Researcher: The target is a phage tail protein from Sphingobacteriaceae, possibly a single domain of it.
Its sequence: MDAIYFNNTPAINYGVVFLEDTYKELRKPAKVKEGLTNNWPDQNGTERDVATRVLETRTLTVPIMVEGTSEADFNLKHQAFVDWIVTAGYFDLKVQRTNRIYRLIYSDVSDYKDYYDHCTFNLILFDDYPHLKTPYA
The starting binder, a 71-residue minibinder: SIEEVRELVERSRRRLLSARSLREARRARRRFVRELREILGTGDEDLFQYYRFRMANIFVRVMERLEEEAQ

A model of the two together, with the target as the first chain:
């Protein structure tokens, strides 16, 4: 089973199913912050400072479905998840399939679709620690 | 049995992928969940959630396709 946890809570406890494009988002490399460059007009190309290269924050667009076993169960799980994720601050997303723990923070929702007994949307998360390579434990 | 579950999963995948409307896709999803529970009962909850999760990804892709085709 491809286990995913919000901290120590299985995602299923909130009714959350991570959709396939989640792994693409989790694996994409971070962008390197722009460093010093020199574009001499009498030389080909660009000289770059390579002594220190640091990473920009990643913005992840993580597709999810929230569902319950009934409309009443869905309403309960949806409320619990939204109330938690909006106020959580940083949390650990523990992902068995990528063998990683990601430290993320909630920012926004996009493309929200509601079908009364489930919904889908993109969870917009920031990874302010793209240099961390914490293995799943 | 696991053979019964695998046959159900294959039938349900084909039913979802051939759905022509959002209603057909939702009906196929509900039918899958009901039949999966009938086969597994309450004693195989981890396996029930595993297959429910696998089919959810297919269901969402089908729903997205059908919405795009309707526009």
């Amino acid at each position: 089973m491809d286990a995913i946890y919000f901290n120590n809570t299985p995602a299923i406890n909130y009714g959350v199913v991570f959709l396939e494009d989640t792994y693409k988002e989790l694996r994409k490399p971070a962008k390197v912050k722009e460093g010093l460059t020199n574009n001499w007009p009498d030389q080909n190309g660009t000289e770059r400072d390579v002594a220190t290269r640091v990473l920009e924050t990643r913005t992840l667009t993580v597709p999810i479905m929230v569902e319950g076993t009934s409309e009443a169960d869905f309403n309960l799980k949806h409320q619990a998840f939204v109330d938690w994720i909006v106020t959580a601050g940083y949390f650990d997303l523990k992902v068995q399939r990528t063998n990683r723990i990601y430290r993320l923070i909630y920012s926004d929702v996009s493309d929200y679709k509601d079908y009364y007994d489930h919904c889908t949307f993109n969870l917009i998360l920031f990874d302010d620690y793209p240099h961390l390579k914490t293995p799943y434990a | 049995s696991i053979e019964e579950v695998r046959e159900l999963v294959e039938r349900s995948r084909r039913r979802l992928l051939s759905a022509r409307s959002l209603r057909e896709a939702r009906r196929a999803r509900r039918r899958f969940v009901r039949e999966l529970r009938e086969i597994l009962g309450t004693g195989d909850e981890d396996l029930f959630q595993y297959y429910r999760f696998r089919m959810a990804n297919i269901f969402v892709r089908v729903m997205e396709r059908l919405e795009e085709e309707a526009q």
Where does it sit?

Modeller: Mainly its third helix lies across a patch of target strands and loops, which includes I12, V17, L19 and Y115. Every structure and binding change here is computed, and none is measured.

Researcher: The binder's R30, on helix 2, only grazes target D117. Does R30→Q weaken or strengthen the association?

Modeller: Neither, as predicted, so the parent, our best design so far, stays. Glutamine grazes D117 too, and the charge seems to matter little in this pose.

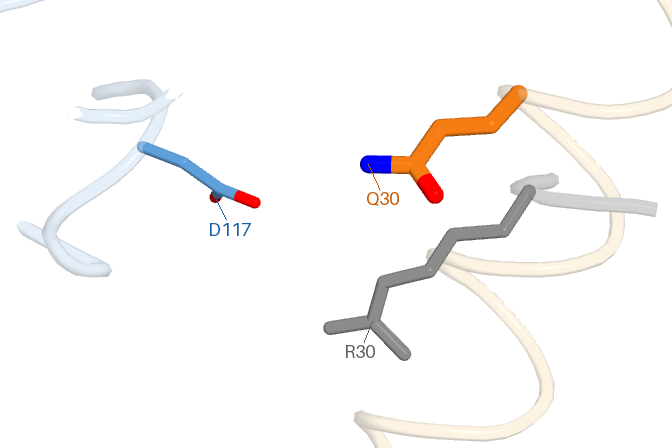
R30→Q beside target D117, with the old side chain gray, the new one orange and target residues blue. Each close-up shows one of several predicted models, with close polar atoms joined by dashes; some don't hold up in repeat predictions, and the text doesn't count them.

Researcher: On helix 3, Y50 brushes target M1, and V60 rests on target L19 and T120. Is Y50→W + V60→L enhancing, neutral or detrimental?

Modeller: Detrimental, by prediction. The candidate has no reliable placement on the target. Both side chains grow, so crowding is plausible, but neither can be singled out.

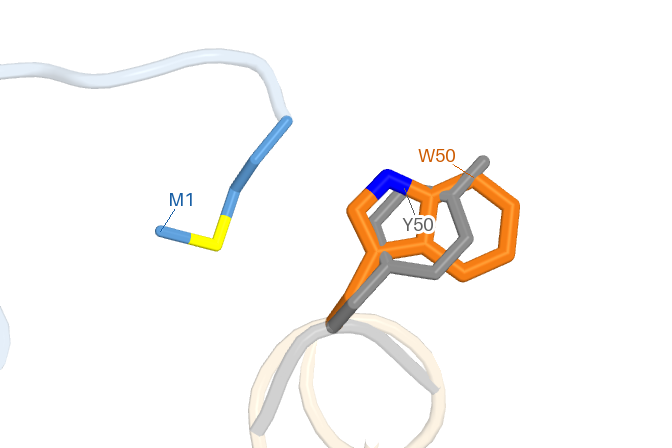
Y50→W laid onto the parent's pose, near target M1.

Researcher: F53 lies against target V17, while A56 skims target V17 and M65. What is your verdict on F53→Y + A56→R?

Modeller: A predicted hindrance, with the binding pose left uncertain. A long, charged arginine may fit poorly beside those nonpolar residues, though the added hydroxyl could also contribute.

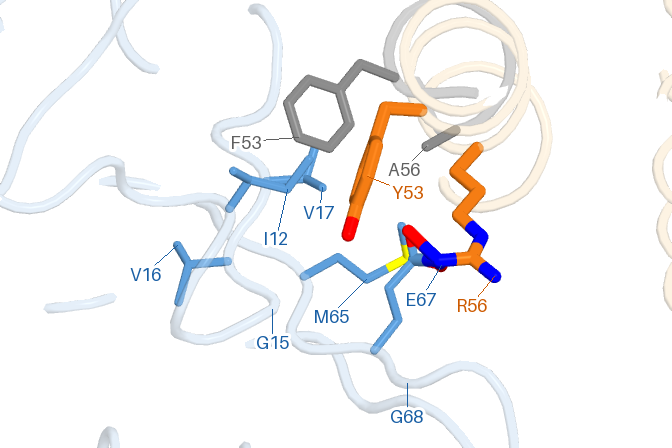
F53→Y + A56→R, with target residues including V17 and M65.

Researcher: N57 contacts target L19 and hydrogen-bonds to the backbone of target E20. The binder's E67 pairs with target K113 and hydrogen-bonds to target Y115. N57→I + E67→Q would impair recognition: true?

Modeller: True in the model, which finds no dependable pose. Isoleucine's side chain cannot hydrogen-bond and glutamine cannot form a salt bridge, so either loss might be responsible.

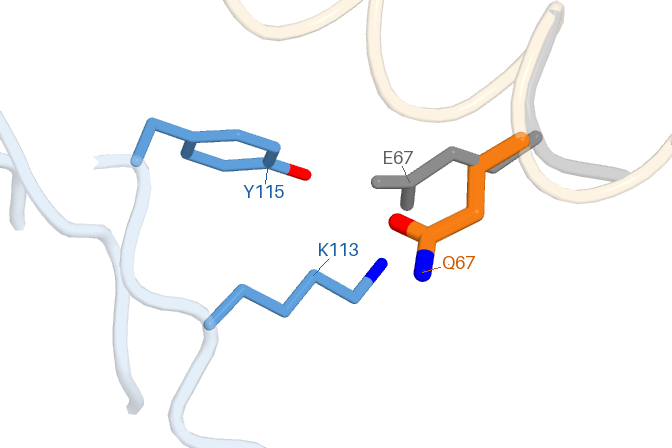
E67→Q laid onto the parent's pose, with target K113 and Y115.

Researcher: R52 forms a salt bridge with the target's E67, and A56 lightly contacts target V17 and M65. Where does R52→L + A56→W land relative to the parent?

Modeller: Below it in predicted binding, again without a trustworthy pose. Tryptophan may be too large for alanine's space, although position 52 changes as well.

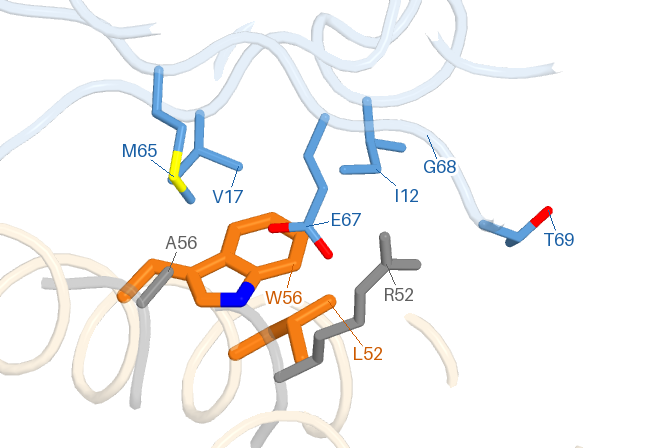
R52→L + A56→W, with target residues including V17, M65 and E67.

Researcher: R30 and A56 make only glancing contacts, while F59 leans on target H118. Does R30→Q + A56→V + F59→L weaken or strengthen binding?

Modeller: It weakens predicted binding, and the pose is unresolved. R30→Q alone is neutral, which points toward the branched valine or the lost aromatic ring.

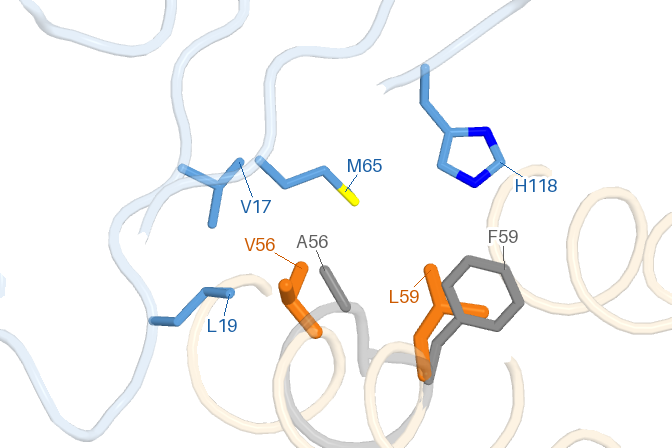
A56→V + F59→L, with target V17, L19, M65 and H118.

Researcher: R29, on helix 2, and R52 both form salt bridges with the target's E67. R54 has no steady partner. How would you classify R29→W + R52→M + R54→E?

Modeller: Strongly enhancing in the prediction, and this becomes the parent. W29 covers target M65 and hydrogen-bonds to target E67, M52 meets target V17, and E54 remains unengaged. The binder's D46, L47 and F48 also gain contacts with target A3, M1 and I12, respectively. Burying nonpolar surface may be worth more here than exposed salt bridges, but the credit belongs to the set.

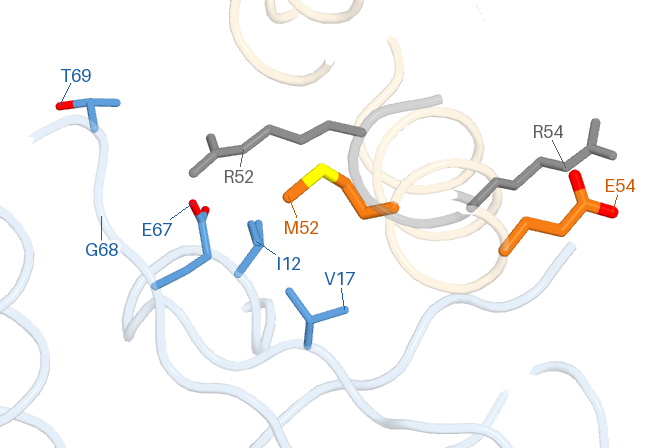
R52→M + R54→E, with target residues including I12, V17 and E67.

Researcher: F59 now rests on target M65 and H118, and the binder's E67 hydrogen-bonds to target Y115. Is F59→Q + E67→D a help, a hindrance or neither?

Modeller: A hindrance, the model says. Q59 keeps M65 but loses H118, and the shorter D67 hardly reaches Y115. Contacts with the target's N-terminus also disappear. Both the ring and glutamate's reach may matter.

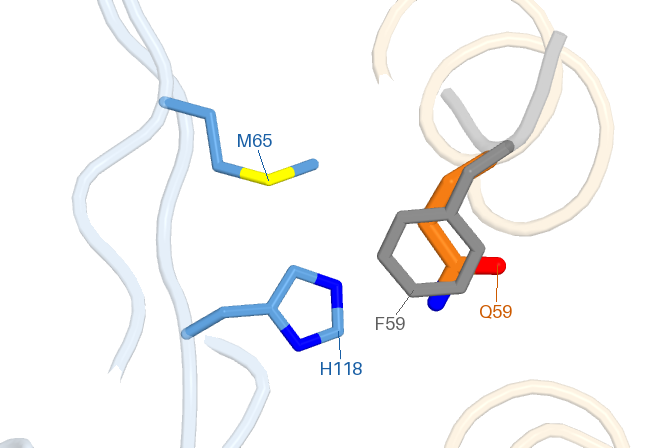
F59→Q, with target M65 and H118.

Researcher: In this parent, R30 pairs with target D117, V60 contacts target L19, and E64 grazes target K113. Would R30→S + V60→Y + E64→D impair recognition?

Modeller: Yes, predicted recognition suffers badly. S30 loses its partner, although Y60 touches L19 and T120, and D64 gains a salt bridge with K113. The lost D117 pairing or tyrosine's bulk may outweigh those additions.

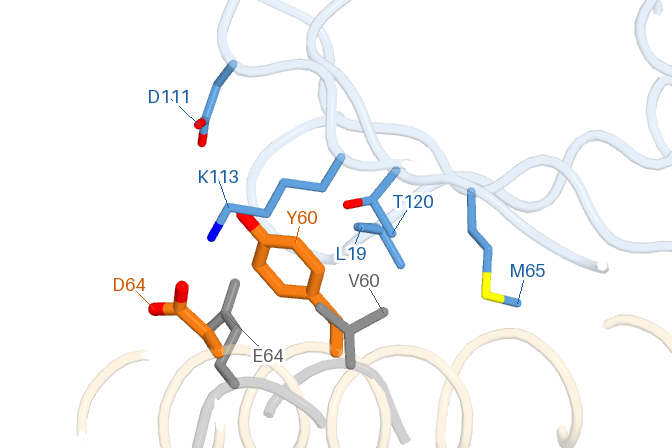
V60→Y + E64→D, with target residues including L19, K113 and T120.

Researcher: Back to F59, against target M65 and H118. Where does F59→Y land?

Modeller: On par in predicted binding, so the parent stays. Tyrosine keeps both contacts and adds a hydrogen bond to H118, while the binder's R30 switches from target D117 to target E67. The shared ring seems to matter more than the hydroxyl.

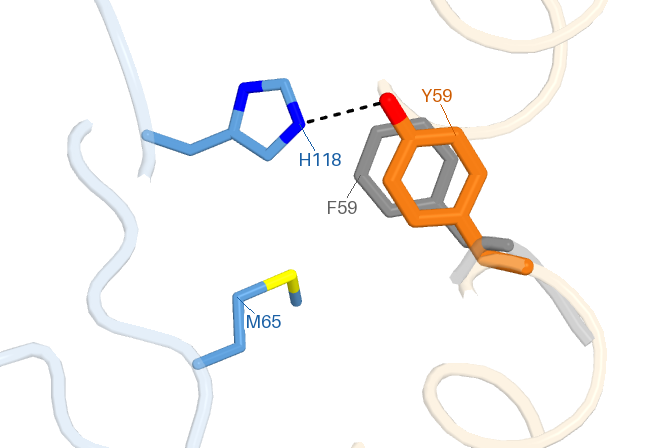
F59→Y, with target M65 and H118.

Researcher: F53 now lies along target F18, L19, E20 and Y23, and M63 touches target Y115. Does F53→Q + M63→F weaken or strengthen the association?

Modeller: It strengthens the predicted association and gives a new parent. Q53 contacts target V17 and hydrogen-bonds to Y23, while F63 spans Y115 and target H118. An amide may suit the partly polar spot, and a ring its aromatic neighbours, but their shares are unknown.

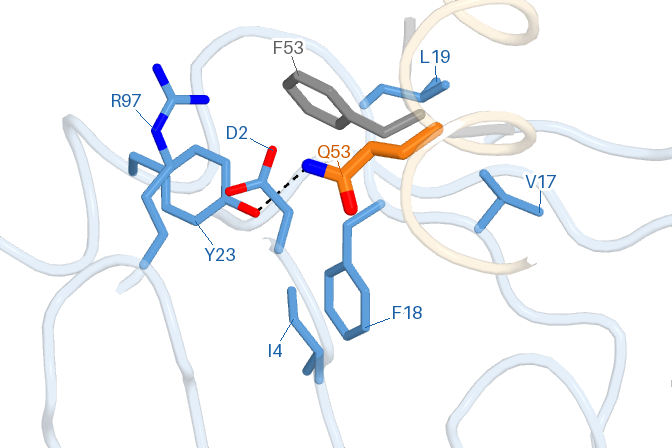
F53→Q, with target residues including V17, F18, L19 and Y23.

Researcher: R61 makes a salt bridge with target E20. Is R61→K enhancing, neutral or detrimental?

Modeller: Neutral for computed affinity, so we keep arginine. Lysine makes no lasting contact, which suggests that this bridge contributes little.

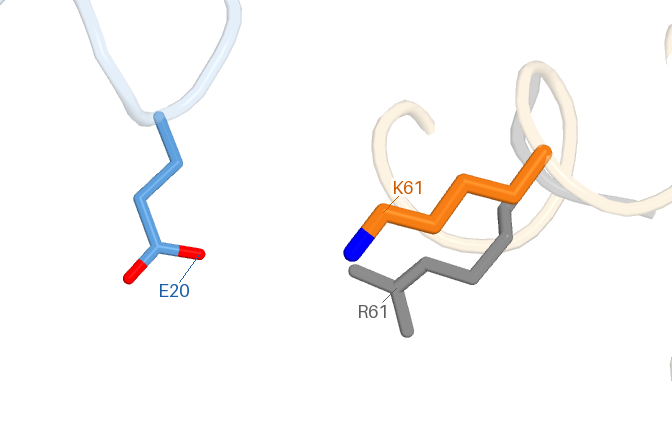
R61→K, near target E20.

Researcher: N57 sits against target L19 and E20, hydrogen-bonding to the latter's backbone. Your verdict on N57→L?

Modeller: A predicted hindrance. Leucine touches the same residues but loses the hydrogen bond. This mutation stands alone, so that bond probably matters, consistent with the earlier isoleucine candidate.

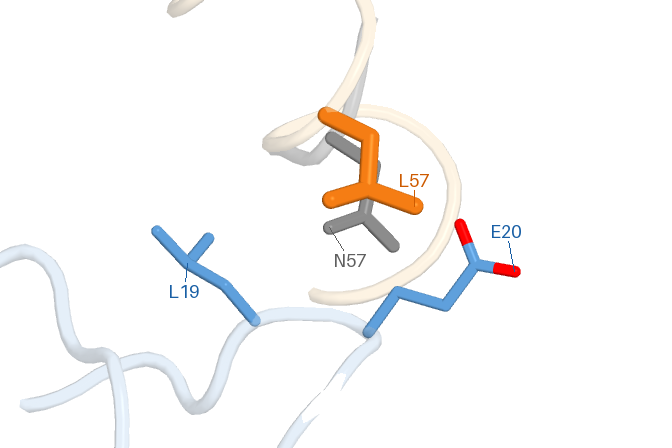
N57→L, with target L19 and E20.

Researcher: Q49 nestles against target I12. Q49→R would impair recognition: true?

Modeller: True, and the predicted loss is large. Arginine merely brushes I12, P10 and the target's N-terminal stretch. The binder's D46 loses its hold on target A3 and Y5, and F48 leaves I12. The longer, charged side chain probably unseats this end of the helix.

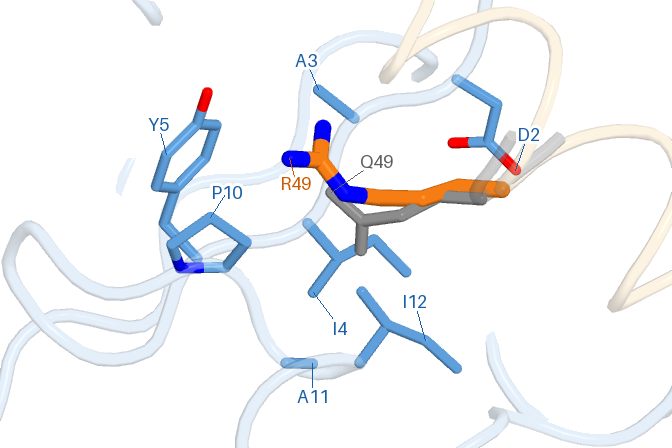
Q49→R, with target D2 through Y5 and P10 through I12.

Researcher: D46 contacts target A3 and hydrogen-bonds to target Y5, while V60 sits on target L19 and T120. Where does D46→L + V60→I land?

Modeller: Below the parent, by prediction. I60 adds target M65, but L46 loses the hydrogen bond and only skims target M1 and A3. The binder's F48 and Q49 leave target I12, and its E45 approaches the like-charged target D2. Losing the aspartate anchor is a plausible cause, though it is not isolated.

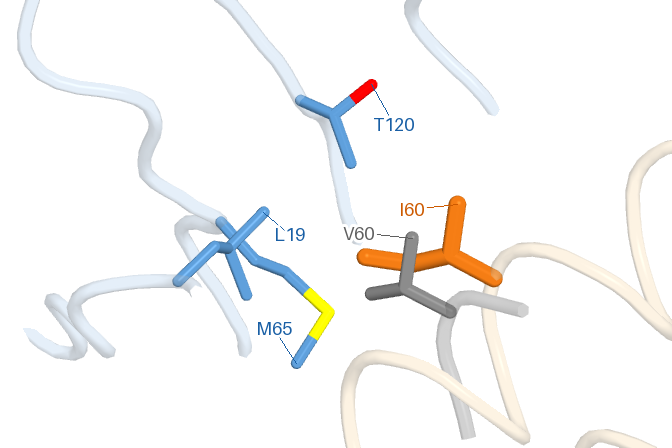
V60→I, with target L19, M65 and T120.

Researcher: Y50 presses against target D2. Does Y50→S weaken or strengthen binding?

Modeller: It greatly strengthens predicted binding, and this is the new parent. Serine hydrogen-bonds to the backbone of D2, and the binder's Q49 gains contact with target A3. A small side chain probably lets the target's N-terminus lie closer, which also fits the poorer showing of the tryptophan candidate.

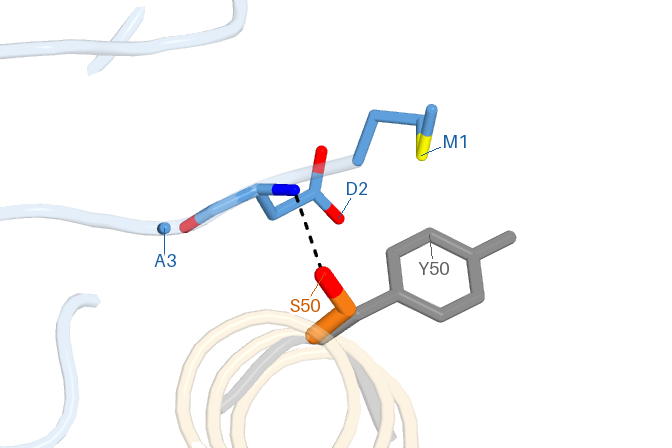
Y50→S, with target M1, D2 and A3.

Researcher: E45 grazes target I12 and N13. D46 lies against target A3 and Y5, hydrogen-bonding to Y5. How would you classify E45→K + D46→E?

Modeller: Detrimental to predicted affinity. K45 has no stable partner, and E46 keeps A3 but trades Y5 for a hydrogen bond to target Y136. Aspartate's shorter reach may suit Y5, though the charge reversal at 45 could also count.

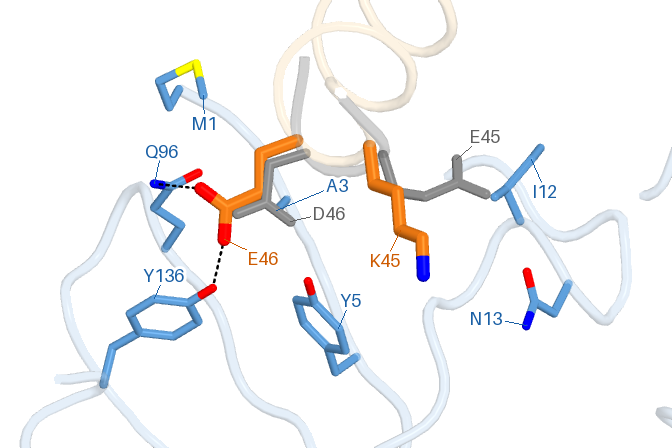
E45→K + D46→E, with target residues including A3, Y5, I12 and Y136.

Researcher: Which design is best overall?

Modeller: The one carrying R29→W + Y50→S + R52→M + F53→Q + R54→E + M63→F. Its modelled interface is confident, and its predicted binding is far better than the start's.
Its sequence: SIEEVRELVERSRRRLLSARSLREARRAWRRFVRELREILGTGDEDLFQSYMQEMANIFVRVFERLEEEAQ

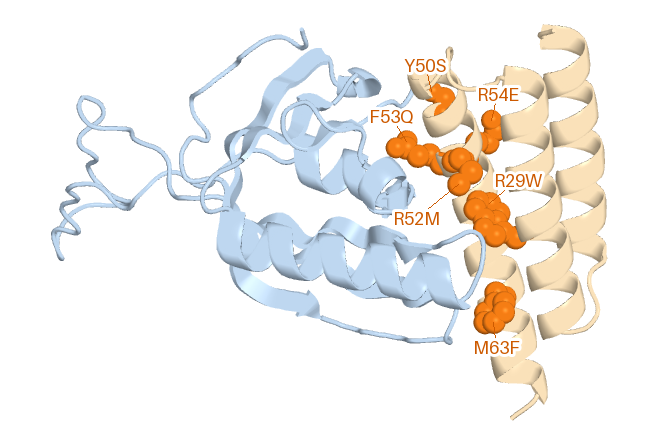
The final complex, with the target pale blue, the binder pale orange and the changed side chains as orange spheres.

Researcher: What does this target want from a binder?

Modeller: The predictions favor a helix with nonpolar contacts held between well-placed hydrogen bonds. At one end, the binder's D46, Q49, S50 and Q53 offer compact polar groups to the target's N-terminal stretch, with Q53 also reaching target Y23. N57 bonds to the backbone of target E20.

For nonpolar cover, the binder's F48 and M52 meet target I12, W29 meets target M65, and the small A56 and V60 sit on target V17 and L19. Aromatic rings at binder positions 59 and 63 face target H118 and Y115. Around the edge, the binder's R26 and R30 pair with target D117, E64 pairs with target K113, and E67 bonds to target Y115.

The clearest things to avoid are arginine at 49, a bulky ring at 50 and a nonpolar replacement at 57. Candidates that enlarge 56 or 60, or replace the binder's D46 or E67, also fare worse in the predictions, but always alongside other mutations, so those warnings are less certain.